Target, a histidine kinase (perhaps one domain of it): MPTPPVRTVAVIDDDRRVLTSLANLLASGGYGTRAYESALDFFSDGHSGLVCVITDLGMRPIDGIQVLDRTVHSDAATPVIIITGKPSEHAEDYYLQRGALGFFRKPVDGDALLDLLDSIA
Starting binder, a 68-residue minibinder: QNESNYSPAQKRAVRRKKDEGNALERWYQGAVEHGSGKQREKHRAQFERLDAKLDAKFKKEMAELAKQ

Folding the sequences together gives this model.
Amino acid sequence: MPTPPVRTVAVIDDDRRVLTSLANLLASGGYGTRAYESALDFFSDGHSGLVCVITDLGMRPIDGIQVLDRTVHSDAATPVIIITGKPSEHAEDYYLQRGALGFFRKPVDGDALLDLLDSIA
Amino acid sequence: QNESNYSPAQKRAVRRKKDEGNALERWYQGAVEHGSGKQREKHRAQFERLDAKLDAKFKKEMAELAKQ
């Protein structure tokens, strides 16, 4: 008997504790998670079937703005949520105007994040 | 609850609820382990809201499956 496909979210952050926390939070909301420690790993993985990408801003050598730009302009136009632990160079509106679905500061407000994800499903 | 009377779909929903609840507890334990007293109170409130959402989702799903 077939089961519905799990809606999968990619998470990109160079801090493994953040990845673990987000994976647990997403799983509590019924989402699958594909975790990446770098944007480079994310781009090199032949991935499909993502409902959303959650990315940190301050990564090297490829930062979260580059993830945002490439992902929202891809053929799939996958939604992107920005998170950040440091003061960002730009205000939240800058990222939203570039196409981000949402913007959160760390530690991420878990119920707000899941509510946002549920709204696009 | 006595799972022996549930349909296969209901049994899957029960297991899913258990798995989601366990994930929420892992998230909460991580937040408590690394938070301050004020952050702990905020995370407790978040946990309670998320737990209530899980329960409501499960009850709605079980009610819908009972119609089938």

The site on the target joins a helix around Asn24, Leu25, Ala27 and Ser28 to a loop at Pro107 to Asp109 and a second helix carrying Asp111, Asp115 and Asp118. Two binder helices cover it. On the first, Glu20, Ala23, Leu24, Arg26 and Trp27 face the target's Asn24 to Gly30 stretch. On the second, Gln46 hydrogen-bonds to target Asp109, Arg49 and Lys53 form salt bridges with Asp111 and Asp115, and Leu50 rests against Asp111. All of these structures are modelled and all outcomes computed, so every effect on binding below is a prediction, not a measurement. The starting design is the first incumbent.

Q: Take three mutations in the binder: Arg26 to Gln on the first helix, with Gln39 to Asn and Lys57 to Arg on the second. Does this mutant beat the incumbent?

A: No, it underperforms in silico by a wide margin, and the incumbent stays. Arg26 packs against target Asn24 and hydrogen-bonds to it, while Gln39 and Lys57 only graze Pro107 and Gly29. The mutant has no reliable modelled placement, so its new contacts cannot be read. Gln is shorter than Arg and uncharged, which may weaken the hold on Asn24, but the three mutations are not separated.

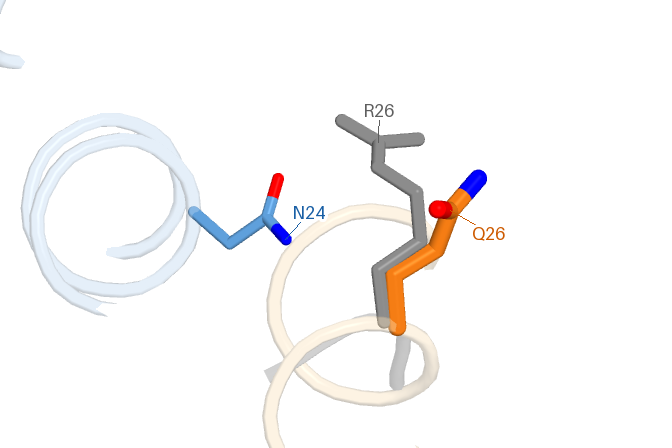
Binder Arg26 to Gln, with the old side chain gray, the new one orange and target Asn24 blue, the mutant laid onto the earlier pose. Here and below, any dashes link polar atoms that lie close in one sampled model; the text goes by what most predictions agree on, which may be fewer bonds.

Q: Now Ala31 to Ser on the first helix, with His43 to Phe and Lys57 to Arg on the second. What does the calculation say?

A: This mutant is predicted to improve binding, and it becomes the incumbent. Phe43 now packs on target Pro107, where His43 had no steady contact; a greasy aromatic ring plausibly suits proline. Arg57 hydrogen-bonds to the backbone of Ser28, and Ser31 lightly meets Ser21. Nearby, Gln46 trades its bond to Asp109 for one to the Gly110 backbone, and Lys53 adds a salt bridge with Asp111. Glu20 loses Gly30. Which mutation matters most is unresolved, but Arg57 is evidently compatible with a gain.

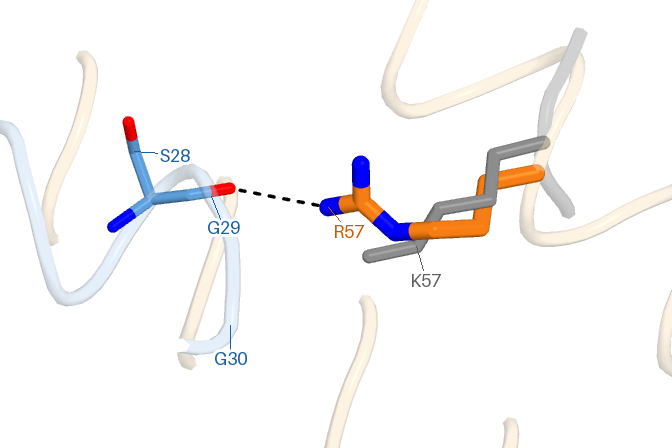
Binder Lys57 to Arg beside target Ser28, Gly29 and Gly30.

Q: Next come Arg26 to Leu, Arg49 to Ile and Lys53 to Pro. Can the binder spare all three basic side chains?

A: The calculation strongly disfavors it, and the incumbent holds. Arg49 pairs with target Asp111, Lys53 with Asp111 and Asp115, and Arg26 bonds to Asn24. The mutant's pose is too uncertain to show what replaces them. Losing positive charge opposite two acids is a likely cost, and proline also tends to disrupt a helix. The shares of blame cannot be divided.

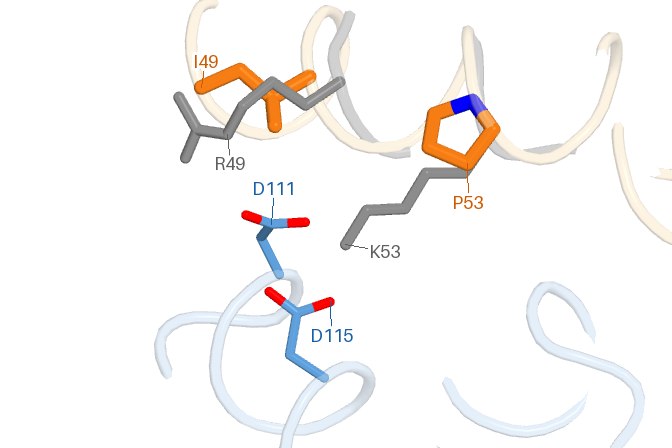
Binder Arg49 to Ile and Lys53 to Pro near target Asp111 and Asp115, the mutant laid onto the earlier pose.

Q: Consider the first helix alone: Ala23 to Val, Leu24 to His and Trp27 to Leu. How does reshaping this face turn out?

A: It brings a large predicted loss, so nothing is carried forward. In the incumbent, Ala23 sits against target Asn24, Ala27 and Ser28, Leu24 against Ser28, and Trp27 against Asn24 and Leu25. None of this can be traced in the mutant, whose placement is unreliable. Leu is smaller than Trp and lacks its aromatic surface, which may leave Leu25 less covered, though the other two changes could matter as much.

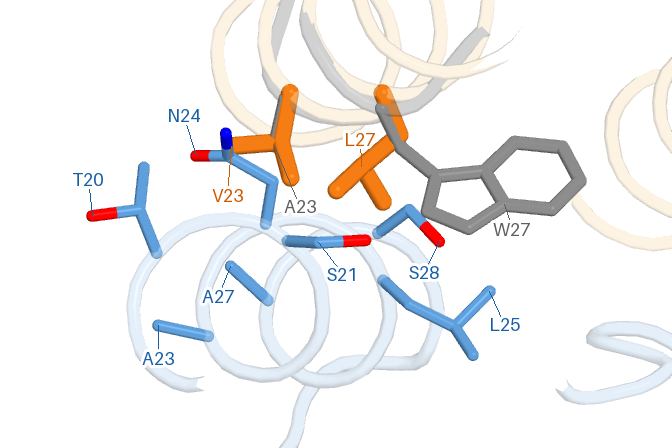
Binder Ala23 to Val and Trp27 to Leu against target Asn24, Leu25, Ala27 and Ser28, the mutant laid onto the earlier pose.

Q: What of Ala23 to Leu and Arg26 to His on the first helix, joined by Gln46 to Asn on the second?

A: The mutant falls far behind the incumbent in silico. Ala23 lies close to target Asn24, Ala27 and Ser28; Arg26 holds Asn24; Gln46 packs on Asp109 and bonds to the Gly110 backbone. With no dependable model of the mutant, the new contacts stay unknown. Leu is bulkier than Ala and may crowd a close-fitting spot, while His and Asn are both shorter than what they replace.

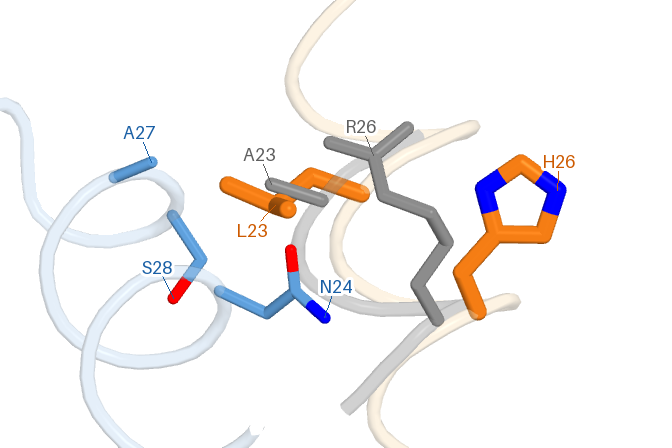
Binder Ala23 to Leu and Arg26 to His near target Asn24, Ala27 and Ser28, the mutant laid onto the earlier pose.

Q: Suppose Glu20 becomes Lys, Arg26 becomes Ala and Gln46 becomes His. Better or worse?

A: Much worse, by prediction, and the incumbent remains. Glu20 packs on target Ser28, Arg26 bonds to Asn24, and Gln46 reaches Asp109 and the Gly110 backbone. The model does not settle on where the mutant sits. Ala26 has no polar group with which to replace the bond to Asn24, a probable part of the loss, but one that cannot be isolated here.

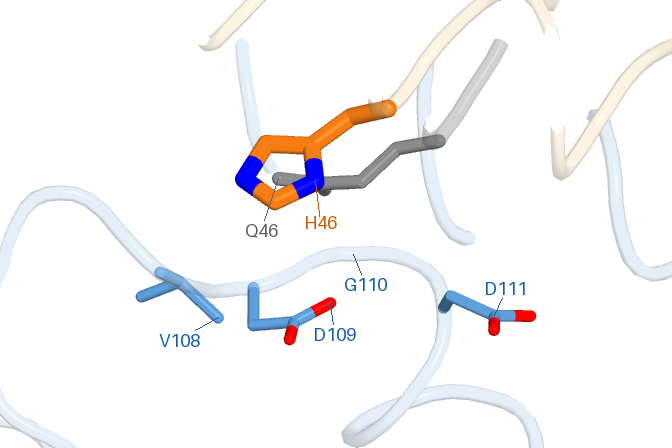
Binder Gln46 to His beside target Val108, Asp109, Gly110 and Asp111.

Q: Ala23 to Glu, Arg26 to Gln and Leu54 to Glu: does adding acids while removing a base help?

A: This mutant is predicted to impair binding severely. Ala23 touches target Asn24, Ala27 and Ser28, Arg26 engages Asn24, and Leu54 only brushes Ser28. The modelled complex is again unreliable. Glu is larger than Ala and charged, a doubtful match for the small Ala27. Gln26 appears in a second losing mutant, again with companions.

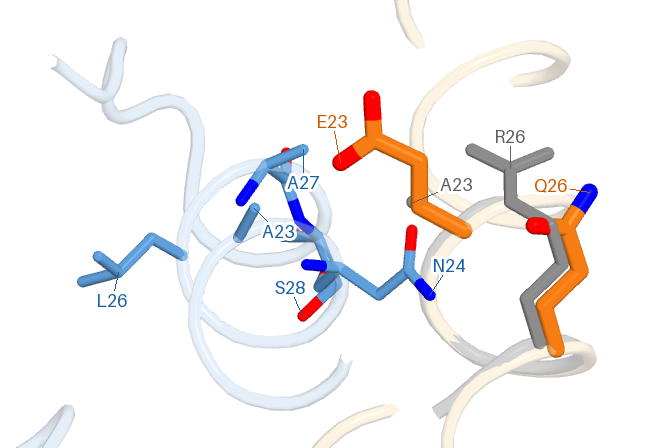
Binder Ala23 to Glu and Arg26 to Gln near target Asn24, Ala27 and Ser28, the mutant laid onto the earlier pose.

Q: Try Ala23 to Lys, Arg26 to Phe and Ser31 back to Ala. Does the incumbent give way?

A: It does not; the calculation puts the mutant far below it. Ala23 and Arg26 both meet target Asn24, and Ser31 has only a slight contact with Ser21. What the new residues touch is undetermined. Phe cannot hydrogen-bond through its side chain, so Arg26's link to Asn24 would go, and Lys23 adds length where Ala is small.

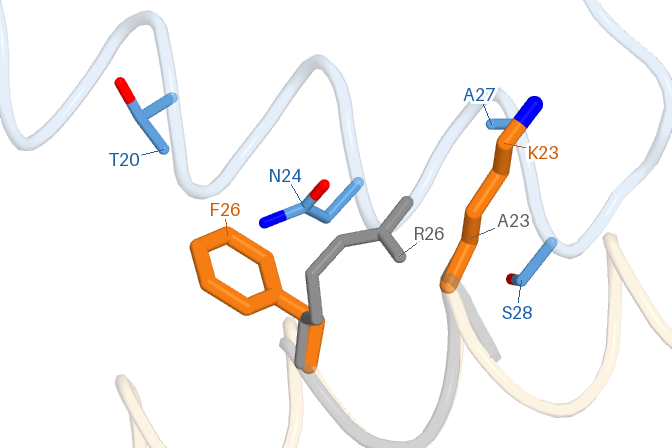
Binder Ala23 to Lys and Arg26 to Phe near target Asn24, Ala27 and Ser28, the mutant laid onto the earlier pose.

Q: Leave positions 23 and 26 alone and make Ser31 to Asn, Gln46 to Ala and Arg49 to Lys. What follows?

A: A large predicted loss follows, this time with contacts that can be read. Asn31 gains a hydrogen bond to target Ser21, but Ala46 has no steady contact where Gln46 had Asp109 and Gly110. Lys49 still packs on Asp111, yet the salt bridge is gone, and the whole pose shifts. Ala is probably too short and nonpolar to do Gln's work. The new bond at Ser21 does not make up the difference.

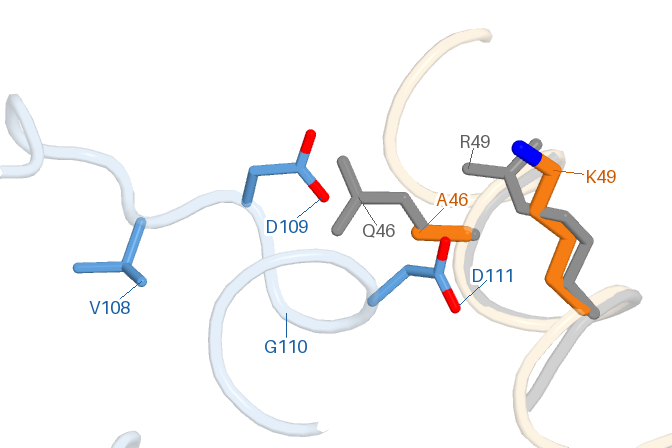
Binder Gln46 to Ala and Arg49 to Lys beside target Asp109, Gly110 and Asp111.

Q: Three mutations to one residue: Ala23, Leu50 and Leu54 all to Phe. Does more aromatic surface pay?

A: Not in this calculation, which strongly disfavors the mutant. Ala23 nestles by target Asn24, Ala27 and Ser28, Leu50 packs on Asp111, and Leu54 hardly meets Ser28. No trustworthy placement emerges for the mutant. All three side chains grow, so crowding is a fair inference, though which one crowds is unknown.

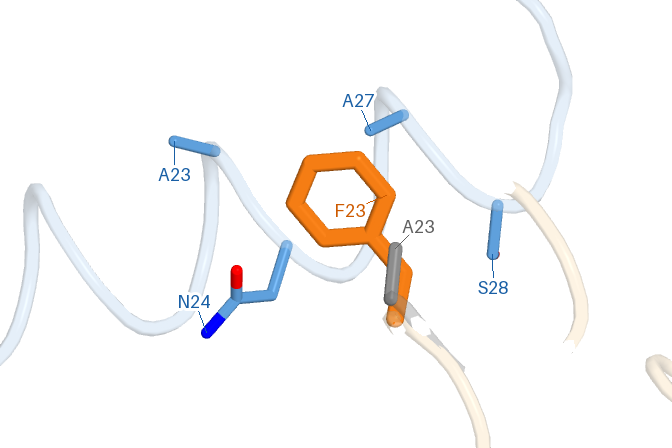
Binder Ala23 to Phe near target Asn24, Ala27 and Ser28, the mutant laid onto the earlier pose.

Q: How does the binder fare with Trp27 to Arg, Arg49 to His and Lys53 to Ile?

A: It underperforms heavily in silico, and the incumbent is kept. Trp27 covers target Asn24 and Leu25, while Arg49 and Lys53 make salt bridges with Asp111 and Asp115. The mutant's own interface is not reliably modelled. A charged Arg is a poor stand-in for Trp against Leu25, and Ile53 cannot pair with an acid; either could contribute.

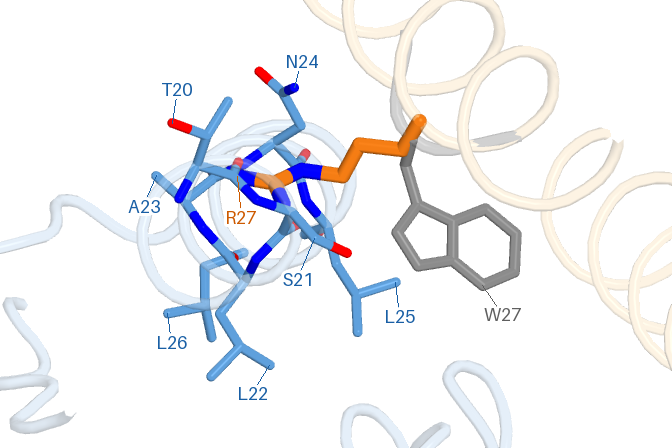
Binder Trp27 to Arg near target Asn24 and Leu25, the mutant laid onto the earlier pose.

Q: Here Glu20 becomes Arg, Ala23 becomes Gly and Gln46 becomes Phe. If larger residues at 23 disappoint, might a smaller one serve?

A: This mutant does not show that it can: the predicted loss is large. Ala23 contacts target Asn24, Ala27 and Ser28, Glu20 contacts Ser28, and Gln46 bonds to the Gly110 backbone. The mutant's contacts cannot be assigned. Gly has no side chain to pack and loosens helices, while Phe46 gives up Gln's polar group, so there are at least two plausible causes.

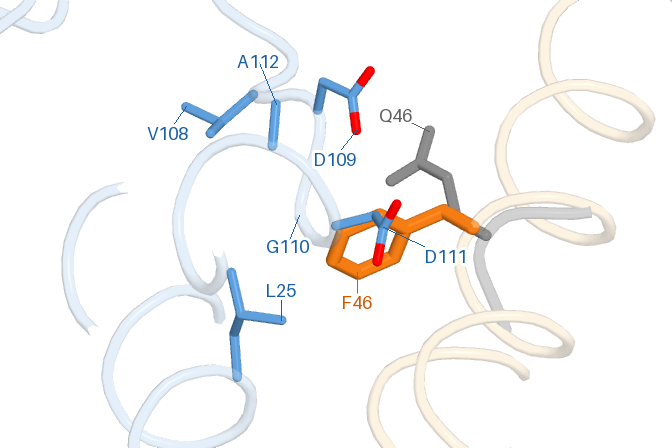
Binder Gln46 to Phe near target Asp109, Gly110 and Asp111, the mutant laid onto the earlier pose.

Q: Ala23 to Lys returns, now with Leu24 to Phe and Arg26 to Tyr. Do these partners change the verdict?

A: They do not; binding is predicted to be far weaker than the incumbent's. Ala23 and Leu24 both pack on target Ser28, and Arg26 bonds to Asn24. The mutant lacks a settled pose. Tyr keeps a polar group but not Arg's charge or flexible length, and both Lys23 and Phe24 add bulk to a close contact.

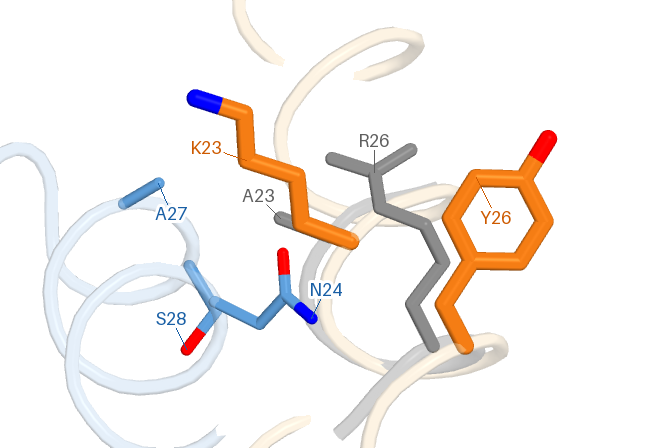
Binder Ala23 to Lys and Arg26 to Tyr near target Asn24, Ala27 and Ser28, the mutant laid onto the earlier pose.

Q: What happens with Glu20 to Lys, Ala23 to Phe and Leu50 to Glu?

A: The mutant ranks far below the incumbent by calculation. Glu20 and Ala23 rest on target Ser28, and Leu50 packs on Asp111. Once more the model offers no firm view of the new contacts. Glu50 would set a negative charge near the negative Asp111, where repulsion is likely, but Phe23's bulk is an equally open explanation.

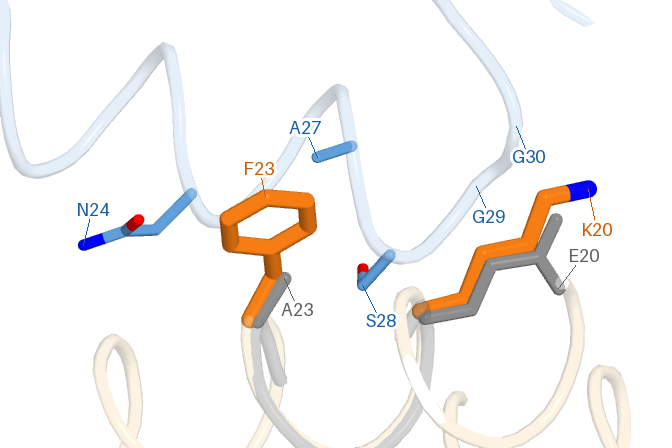
Binder Glu20 to Lys and Ala23 to Phe near target Asn24, Ala27 and Ser28, the mutant laid onto the earlier pose.

Q: Gentler swaps now: Gln1 to Asn in the leading loop, Glu20 to Gln, and Leu50 to Ile. Is there any difference?

A: There is a predicted gain, and this mutant becomes the incumbent. Gln20 still packs on target Ser28 and adds a hydrogen bond to its backbone. Ile50 keeps Asp111 and also reaches Leu114, a greasy partner for a greasy side chain. Residue 1 touches nothing steadily before or after. Arg57 swaps its Ser28 bond for a salt bridge with Asp118, while Ala23 loses Asn24. The gain belongs to the set, not to any one mutation.

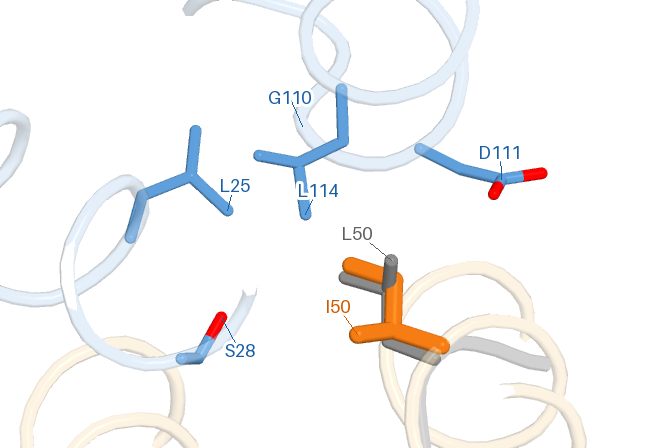
Binder Leu50 to Ile near target Asp111 and Leu114.

Q: Finally, Arg26 to Met, Glu33 to Arg and Gln46 to Tyr. Does this mutant displace the incumbent?

A: No, it is predicted to bind far less well. Arg26 holds target Asn24, Gln46 packs on Asp109 and bonds to the Gly110 backbone, and Glu33 has no steady contact. The mutant's placement is not dependable. Met lacks Arg's charge and hydrogen-bonding group, and Tyr is much bulkier than Gln; the two effects stay entangled.

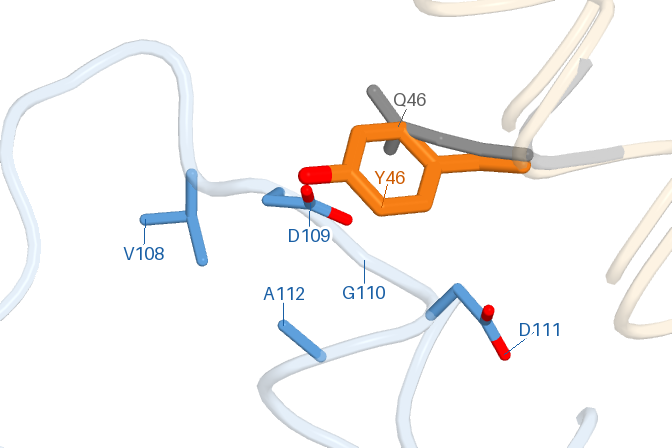
Binder Gln46 to Tyr near target Asp109, Gly110 and Asp111, the mutant laid onto the earlier pose.

The best design overall is therefore the incumbent carrying Asn1, Gln20, Ser31, Phe43, Ile50 and Arg57, and it is predicted to be far better than the start.

Final binder: NNESNYSPAQKRAVRRKKDQGNALERWYQGSVEHGSGKQREKFRAQFERIDAKLDARFKKEMAELAKQ

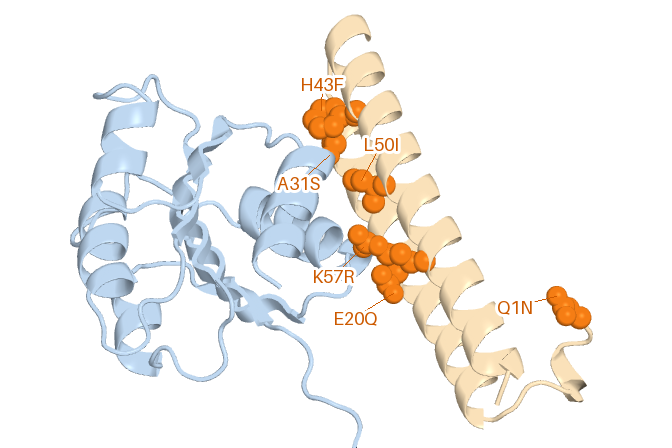
The whole final complex, target pale blue and binder pale orange, with the side chains that differ from the start as orange spheres.

What does this target want from a binder? On the first helix, the predictions favor a small Ala23 against target Ala27 and Ser28: Gly, Val, Leu, Phe, Glu and Lys all appear only in losing mutants. They favor keeping Arg26 on Asn24, Leu24 on Ser28, and the broad aromatic Trp27 over Asn24 and Leu25. At position 20, neutral Gln sits in a winning set, while Lys and Arg occur only in losing ones.

On the second helix, they favor Gln46, polar and mid-sized, at Asp109 and Gly110; shorter, nonpolar and aromatic substitutes all sit in losing mutants. Basic side chains at 49, 53 and 57 suit the acids Asp111, Asp115 and Asp118, and at 49 even Lys does not keep Arg's salt bridge in the model. Greasy residues fit at 43, where Phe meets Pro107, and at 50, where Ile meets Asp111 and Leu114; Phe and Glu at 50 are best avoided.

Every one of these lessons carries a doubt, because mutations always arrive in threes. The safest reading is to preserve the contacts at 23, 26, 27, 46, 49 and 53, and to explore around them with modest changes, one at a time.